The starting design is a nanobody (VHH) modelled against a predicted nucleotidyltransferase from Eubacteriales, or possibly one domain of that protein. Both the complexes and the binding outcomes described here come from computation, and none is measured. Residues are numbered sequentially along each chain, without an antibody numbering scheme.

Target sequence: MVQTNAVKENINKLINDLQKKNIRVSYIVLYGSHAKGRAGKDSDIDIAVISPDFGQNPLNDSKVVYKSIFNLDIEPNFDVKTFSLEEFEKNNHYFVKEIKRTGKKIYPSV

Starting nanobody: DVQLQASGGGSVQAGGSLRLSCVASQNLEEFQYMGWYRQVPGSQRERVALIRGSSTKKAGSVEGRFTISRDNAKNSIYLQMNNLKPEDSAVYYCRAVLSGAYWGQGTQVTVSS

The two are predicted to dock like this:
Amino acid sequence: MVQTNAVKENINKLINDLQKKNIRVSYIVLYGSHAKGRAGKDSDIDIAVISPDFGQNPLNDSKVVYKSIFNLDIEPNFDVKTFSLEEFEKNNHYFVKEIKRTGKKIYPSV
Amino acid sequence: DVQLQASGGGSVQAGGSLRLSCVASQNLEEFQYMGWYRQVPGSQRERVALIRGSSTKKAGSVEGRFTISRDNAKNSIYLQMNNLKPEDSAVYYCRAVLSGAYWGQGTQVTVSS
């Protein structure tokens, strides 16, 4: 656990940068081994970024997020999946179901 | 399906130099960014250097000693490591980001005093 606070700080930086680019962030979900507390020392941190502004061009959606990660110099490596709000709420995708099953919503917090 | 092949590791005396190479299976222009990381046994992987287009970022501990570069024609990035120190000894990995992240296999660098 001390790593959870560092991840939250970097997630807040990412959210702020995306919002400056007019990308609304509905949810960020931490999933995979880091959500379960089983993270290896050499694994990326799996996150899903959900936005009502995503969905039209999924490749461009991920490019915007990874550009922010690069420019912000975020130290923990994120492996990012992007979803529209509609995709995430409707459970239309197998991977969305898996993220909801294994994940921990870290934004919005409480 | 991205494949990354890292090479160029070896043993060198302190103060020496090595050049690491990472060859990608795709044109480098397709990646969001690429970089080099290193790991000693029992520790987390540490970022060493990143490259995106003409922009680079480096860890403070390697500032002035390491240089990341790329050659689009060879689908390769490089890490030039000068003035090597024993604390630079590690397994070095390349990483590339496309729609997700991909890792190459490591190459061992050993610096003796």

The nanobody sits with its CDRs against a helical face of the target. Binder Q32, Y33 and V97 surround target Y66, while binder Y33, L50, R52, S55 and K57 gather around target F70. The framework reaches neighbouring acidic loops, where binder R45 pairs with target D42 and binder R47 with target D73 and E75. Binder R95 and W103 both engage target D44. Each step makes a mutation in the baseline, the best design so far.

The first step, R95L in CDR3, leaves predicted binding about the same. The arginine forms a salt bridge with target D44, lies against N77 and hydrogen-bonds to the F78 backbone, whereas leucine rests on target P76. The nanobody also repositions, gaining a salt bridge from its K57 to target D73 and losing the contacts of its Y37 with target N77. The new arrangement may offset the losses. The baseline keeps R95.

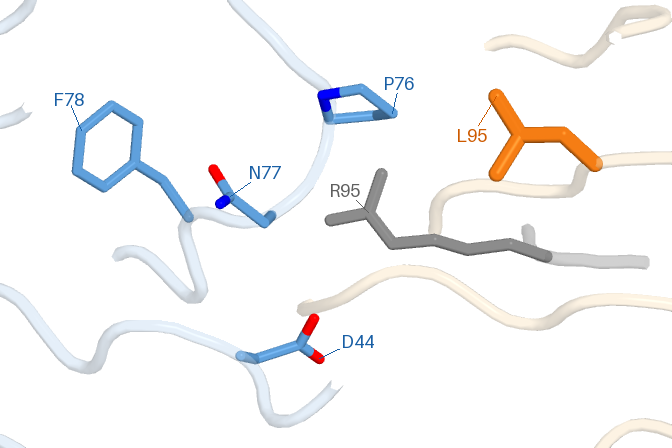
R95L with target D44, P76, N77 and F78, showing the old side chain in gray, the new one in orange and target residues in blue. Dashes in these pictures mark polar contacts in a single prediction; the discussion ignores those that don't recur across predictions.

K57R, in CDR2, makes no appreciable difference to the prediction. Lysine touches target F70, N71 and D73. Arginine keeps F70 and D73 and adds a hydrogen bond to the F70 backbone. Both long, positive side chains seem suited to this spot between an aromatic ring and a carboxylate, and K57 stays.

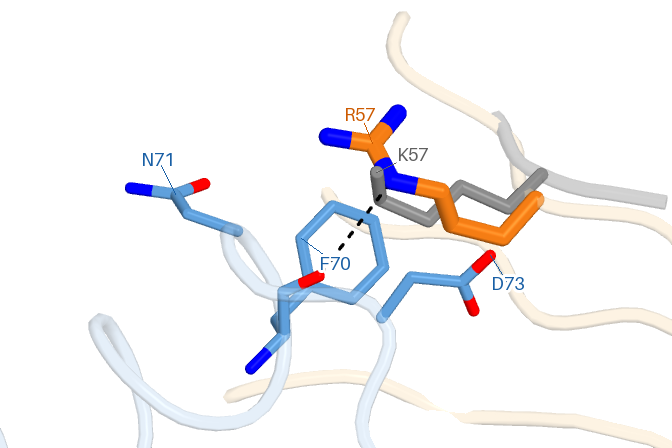
K57R beside target F70, N71 and D73.

With S99M, in CDR3, the modelled interface improves. Serine only grazes target S62, Y66 and V80, but methionine reaches P58, L59 and S62. The likely benefit is that a long nonpolar side chain covers a proline and leucine patch beyond the reach of serine. Binder A101 also gains a backbone hydrogen bond to target D79, while binder K57 loses touch with target D73. M99 joins the baseline.

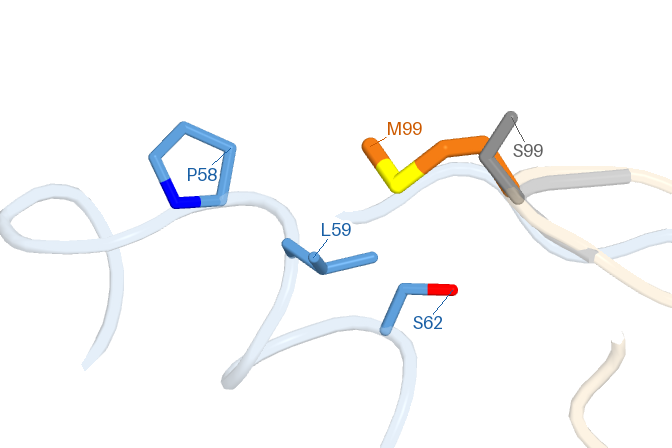
S99M with target P58, L59 and S62.

Y33R, in CDR1, is predicted to impair binding severely. The tyrosine lies against both Y66 and F70 of the target, and with arginine the nanobody cannot be placed reliably, so there are no new contacts to interpret. A charged, flexible side chain is presumably a poor substitute for a ring in this aromatic cluster. Y33 is retained.

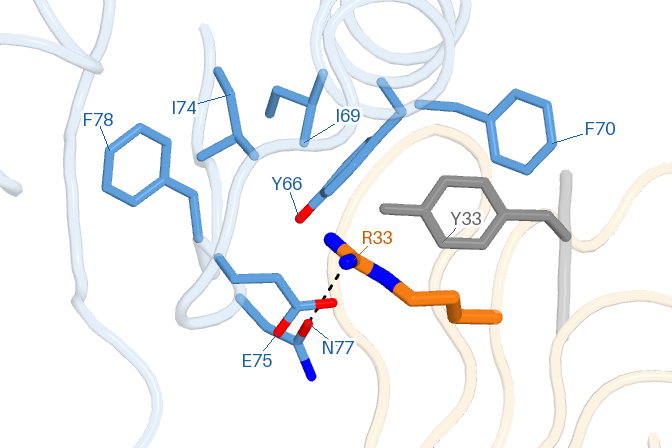
Y33R near target Y66, I69, F70, I74, E75, N77 and F78.

The predicted effect of K57I is strongly negative. In this baseline the lysine contacts target F70. Isoleucine touches both F70 and D73, and binder Q39 gains a hydrogen bond to the target K41 backbone, so lost contacts do not explain the result. Since arginine is tolerated here, the cost may come from replacing a positive charge with a branched hydrocarbon next to acidic D73. The mutation is dropped.

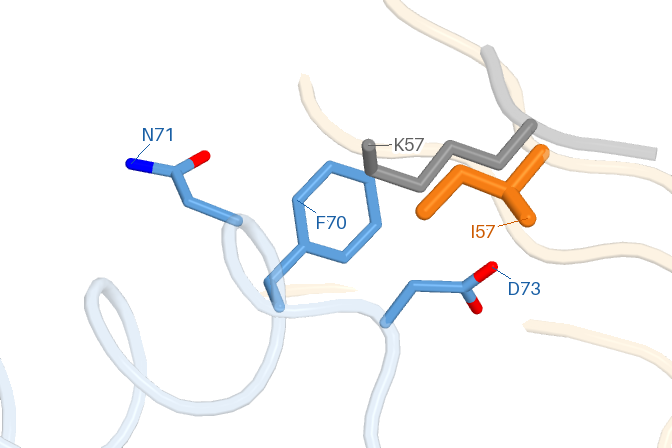
K57I beside target F70, N71 and D73.

A101K, in CDR3, comes out behind in the prediction. Alanine sits against target D79 and hydrogen-bonds to it through the backbone. Lysine forms salt bridges with target D42 and D79 but loses that bond. Nearby, binder Y37 switches from target N77 to D44, binder R95 comes away from N77, and binder Y33 bonds to it instead. The new charge pairs apparently do not repay this disturbance, and A101 remains.

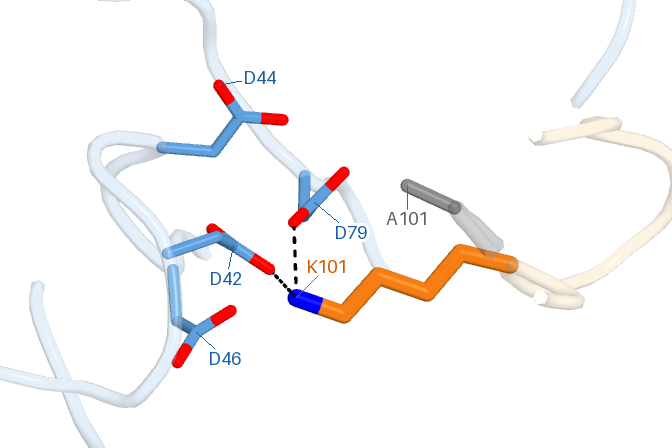
A101K among target D42, D44, D46 and D79.

The modelled interface deteriorates with G100K, one position earlier in CDR3. Like glycine, lysine makes only marginal contact with target Y66 and D79, and it forms no salt bridge. Binder A101 no longer rests against D79, although binder K57 gains contact with target N71 and D73. Glycine may permit a loop shape that seats its neighbour well, and it stays in the baseline.

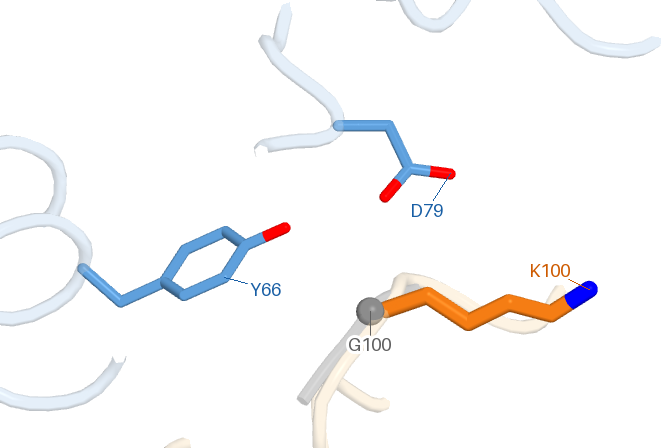
G100K near target Y66 and D79.

For S55I, in CDR2, the predicted effect is positive. Serine and isoleucine both touch target F70, but the larger hydrophobic group probably covers the ring better. The surrounding contacts grow too: binder R47 and K57 hydrogen-bond to the backbones of target I74 and N71, respectively, and K57 again meets target D73. I55 is carried forward.

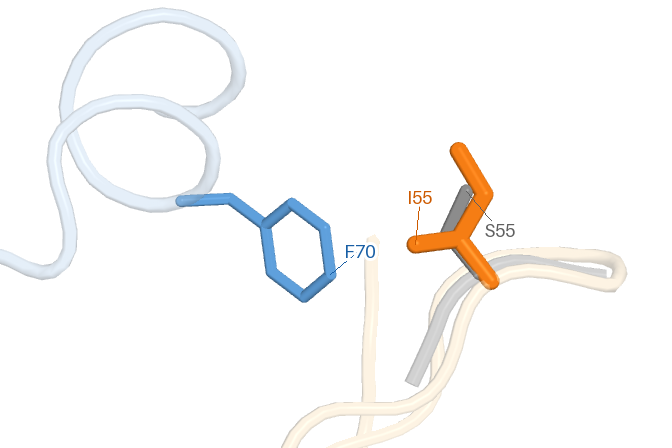
S55I against target F70.

R95Q falls far behind the baseline in the prediction. Glutamine scarcely reaches target D44 and reproduces none of the arginine's interactions with D44, N77 and the F78 backbone. Binder W103 also loses its hydrogen bond to D44, and binder R45 fits less closely against target D42. Lost charge cannot be the whole explanation, because leucine is tolerated in the starting design. Leucine comes with a repositioning and a contact to target P76, whereas glutamine seems to find no comparable substitute. R95 is kept.

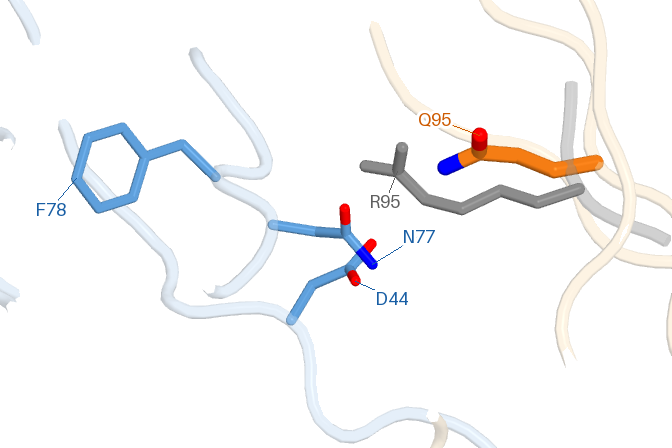
R95Q with target D44, N77 and F78.

With V97S, in CDR3, the modelled interface deteriorates sharply. Serine still touches target Y66, but offers the ring less nonpolar surface than valine. Hydrogen bonds from binder Q32 to target S62 and from binder R47 to the target I74 backbone disappear, while binder Y33 and L98 gain bonds to target N77 and S62, respectively. Valine's shape may help seat the wider interface, and it is retained.

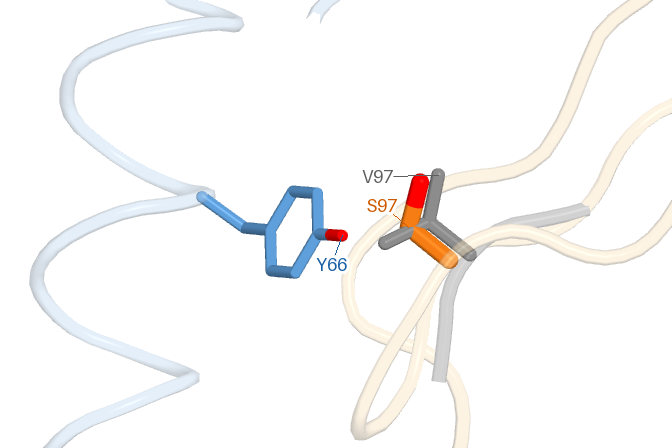
V97S against target Y66.

Y33R, now made in the baseline carrying M99 and I55, again has a strongly negative predicted effect. The tyrosine's contacts with target Y66 and F70 give way to a complex too uncertain to interpret. The added hydrophobic side chains evidently cannot stand in for this ring, so Y33 stays.

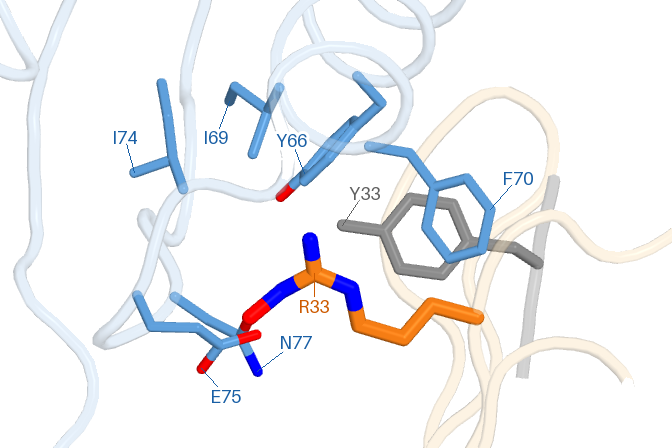
Y33R near target Y66, I69, F70, I74, E75 and N77.

V97K is predicted to impair binding. Lysine preserves valine's contact with target Y66 and adds a salt bridge to D79. However, the nanobody moves on the target, separating binder Y37 from target N77 and breaking the bond from binder R47 to the target I74 backbone. The long side chain seems to gain its charge pair at the expense of overall fit, and is not adopted.

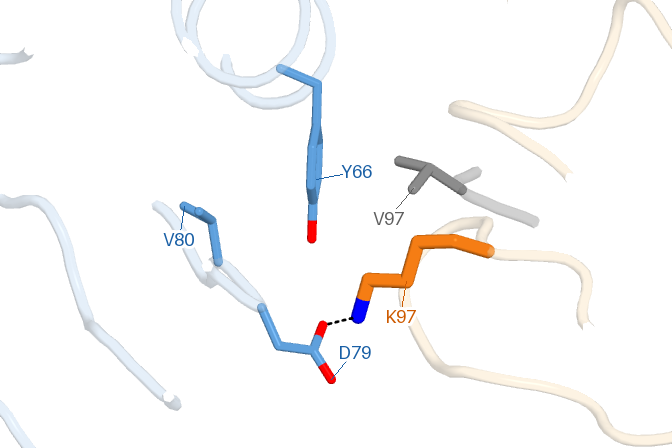
V97K with target Y66, D79 and V80.

L50I, in CDR2, comes out level in the prediction. Either isomer lies against target F70. Some other contacts lapse, including the bonds from binder Q32 to target S62 and from binder R47 to the target I74 backbone, so losing these need not be costly in itself. The baseline keeps L50.

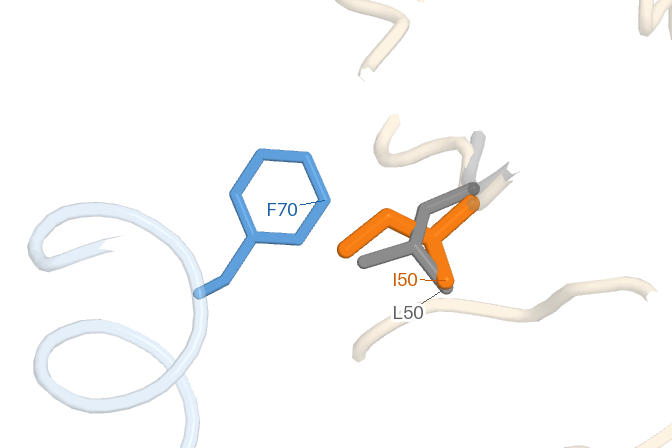
L50I against target F70.

The predicted effect of A101I is negative. Isoleucine touches target D44 as well as D79, but alanine's backbone hydrogen bond to D79 is lost, and binder Y37 draws away from target N77. Lysine at this position shares both losses, which suggests that a bulky side chain fits poorly whether charged or nonpolar. Alanine is retained.

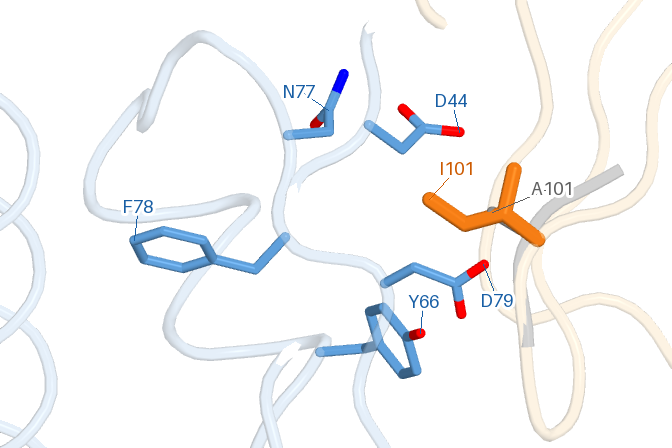
A101I with target D44, Y66, N77, F78 and D79.

With L98S, in CDR3, the modelled interface is essentially unchanged. Leucine and serine each only skim target S62 and Y66, and no other contacts change. This side chain appears to contribute little in the present baseline, which keeps L98.

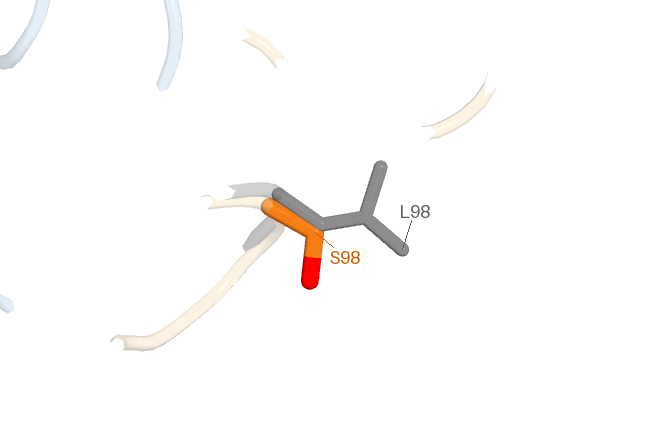
L98S, with no target residue close enough to be drawn.

V97M is predicted to impair binding greatly. Methionine, like valine, contacts target Y66. Binder L98 gains a backbone bond to target S62, but binder Q32, R47 and K57 lose hydrogen bonds to target S62, I74 and N71, respectively. These changes explain the size of the drop only poorly. Taken with serine and lysine, the result suggests that the site needs valine's compact, branched shape as well as its hydrophobicity. V97 stays.

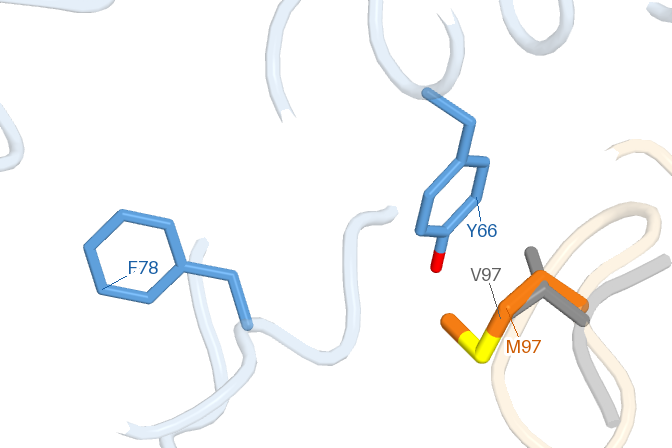
V97M with target Y66 and F78.

Q32A, in CDR1, comes out ahead in the prediction. Alanine gives up glutamine's hydrogen bond to target S62 but still touches K63 and Y66. Binder E30 gains a backbone hydrogen bond to target K63, and binder L98 now rests on target L59 and bonds to S62 through its backbone, while binder M99 leaves S62. The smaller side chain may let CDR1 and CDR3 settle more closely against the helix. A32 enters the baseline.

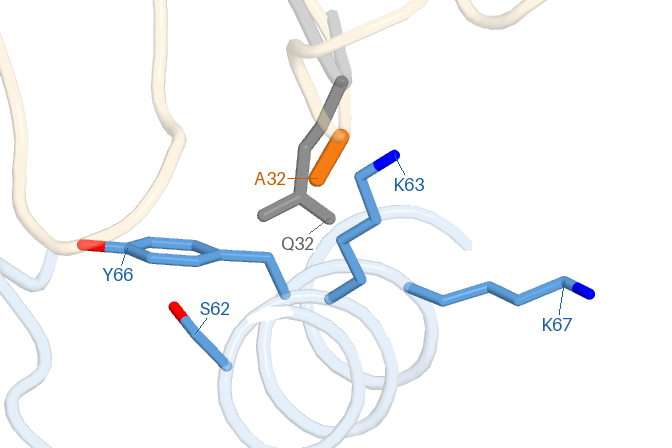
Q32A with target S62, K63, Y66 and K67.

The best design overall combines S99M, S55I and Q32A. It comes out far ahead of the starting nanobody in the prediction, and its interface is modelled with confidence.

Final nanobody: DVQLQASGGGSVQAGGSLRLSCVASQNLEEFAYMGWYRQVPGSQRERVALIRGSITKKAGSVEGRFTISRDNAKNSIYLQMNNLKPEDSAVYYCRAVLMGAYWGQGTQVTVSS

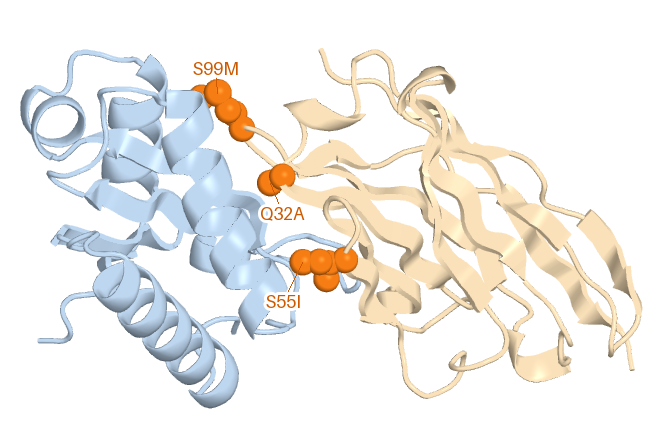
The whole final complex, with the target in pale blue, the binder in pale orange and the side chains that differ from the start as orange spheres.

Against this target, the predictions favor well-fitted nonpolar cover for the helical face. Target Y66 and F70 are best served by the aromatic binder Y33, a compact valine at 97, and aliphatic side chains at 50 and 55. Methionine at 99 extends that cover to target P58 and L59. Small residues are favored at binder positions 32, 100 and 101, probably because they let the loops approach and form backbone hydrogen bonds. Along the acidic loops, the predictions favor lysine or arginine at 57, near target D73, and the best model retains the salt bridges of binder R45, R47 and R95, of which only R95 is tested. They disfavor arginine at 33, isoleucine at 57, glutamine at 95, and serine or longer side chains at 97. They also disfavor lysine at 97, 100 or 101, even where it gains a salt bridge, as a new charge pair seems to be worth less than the existing fit.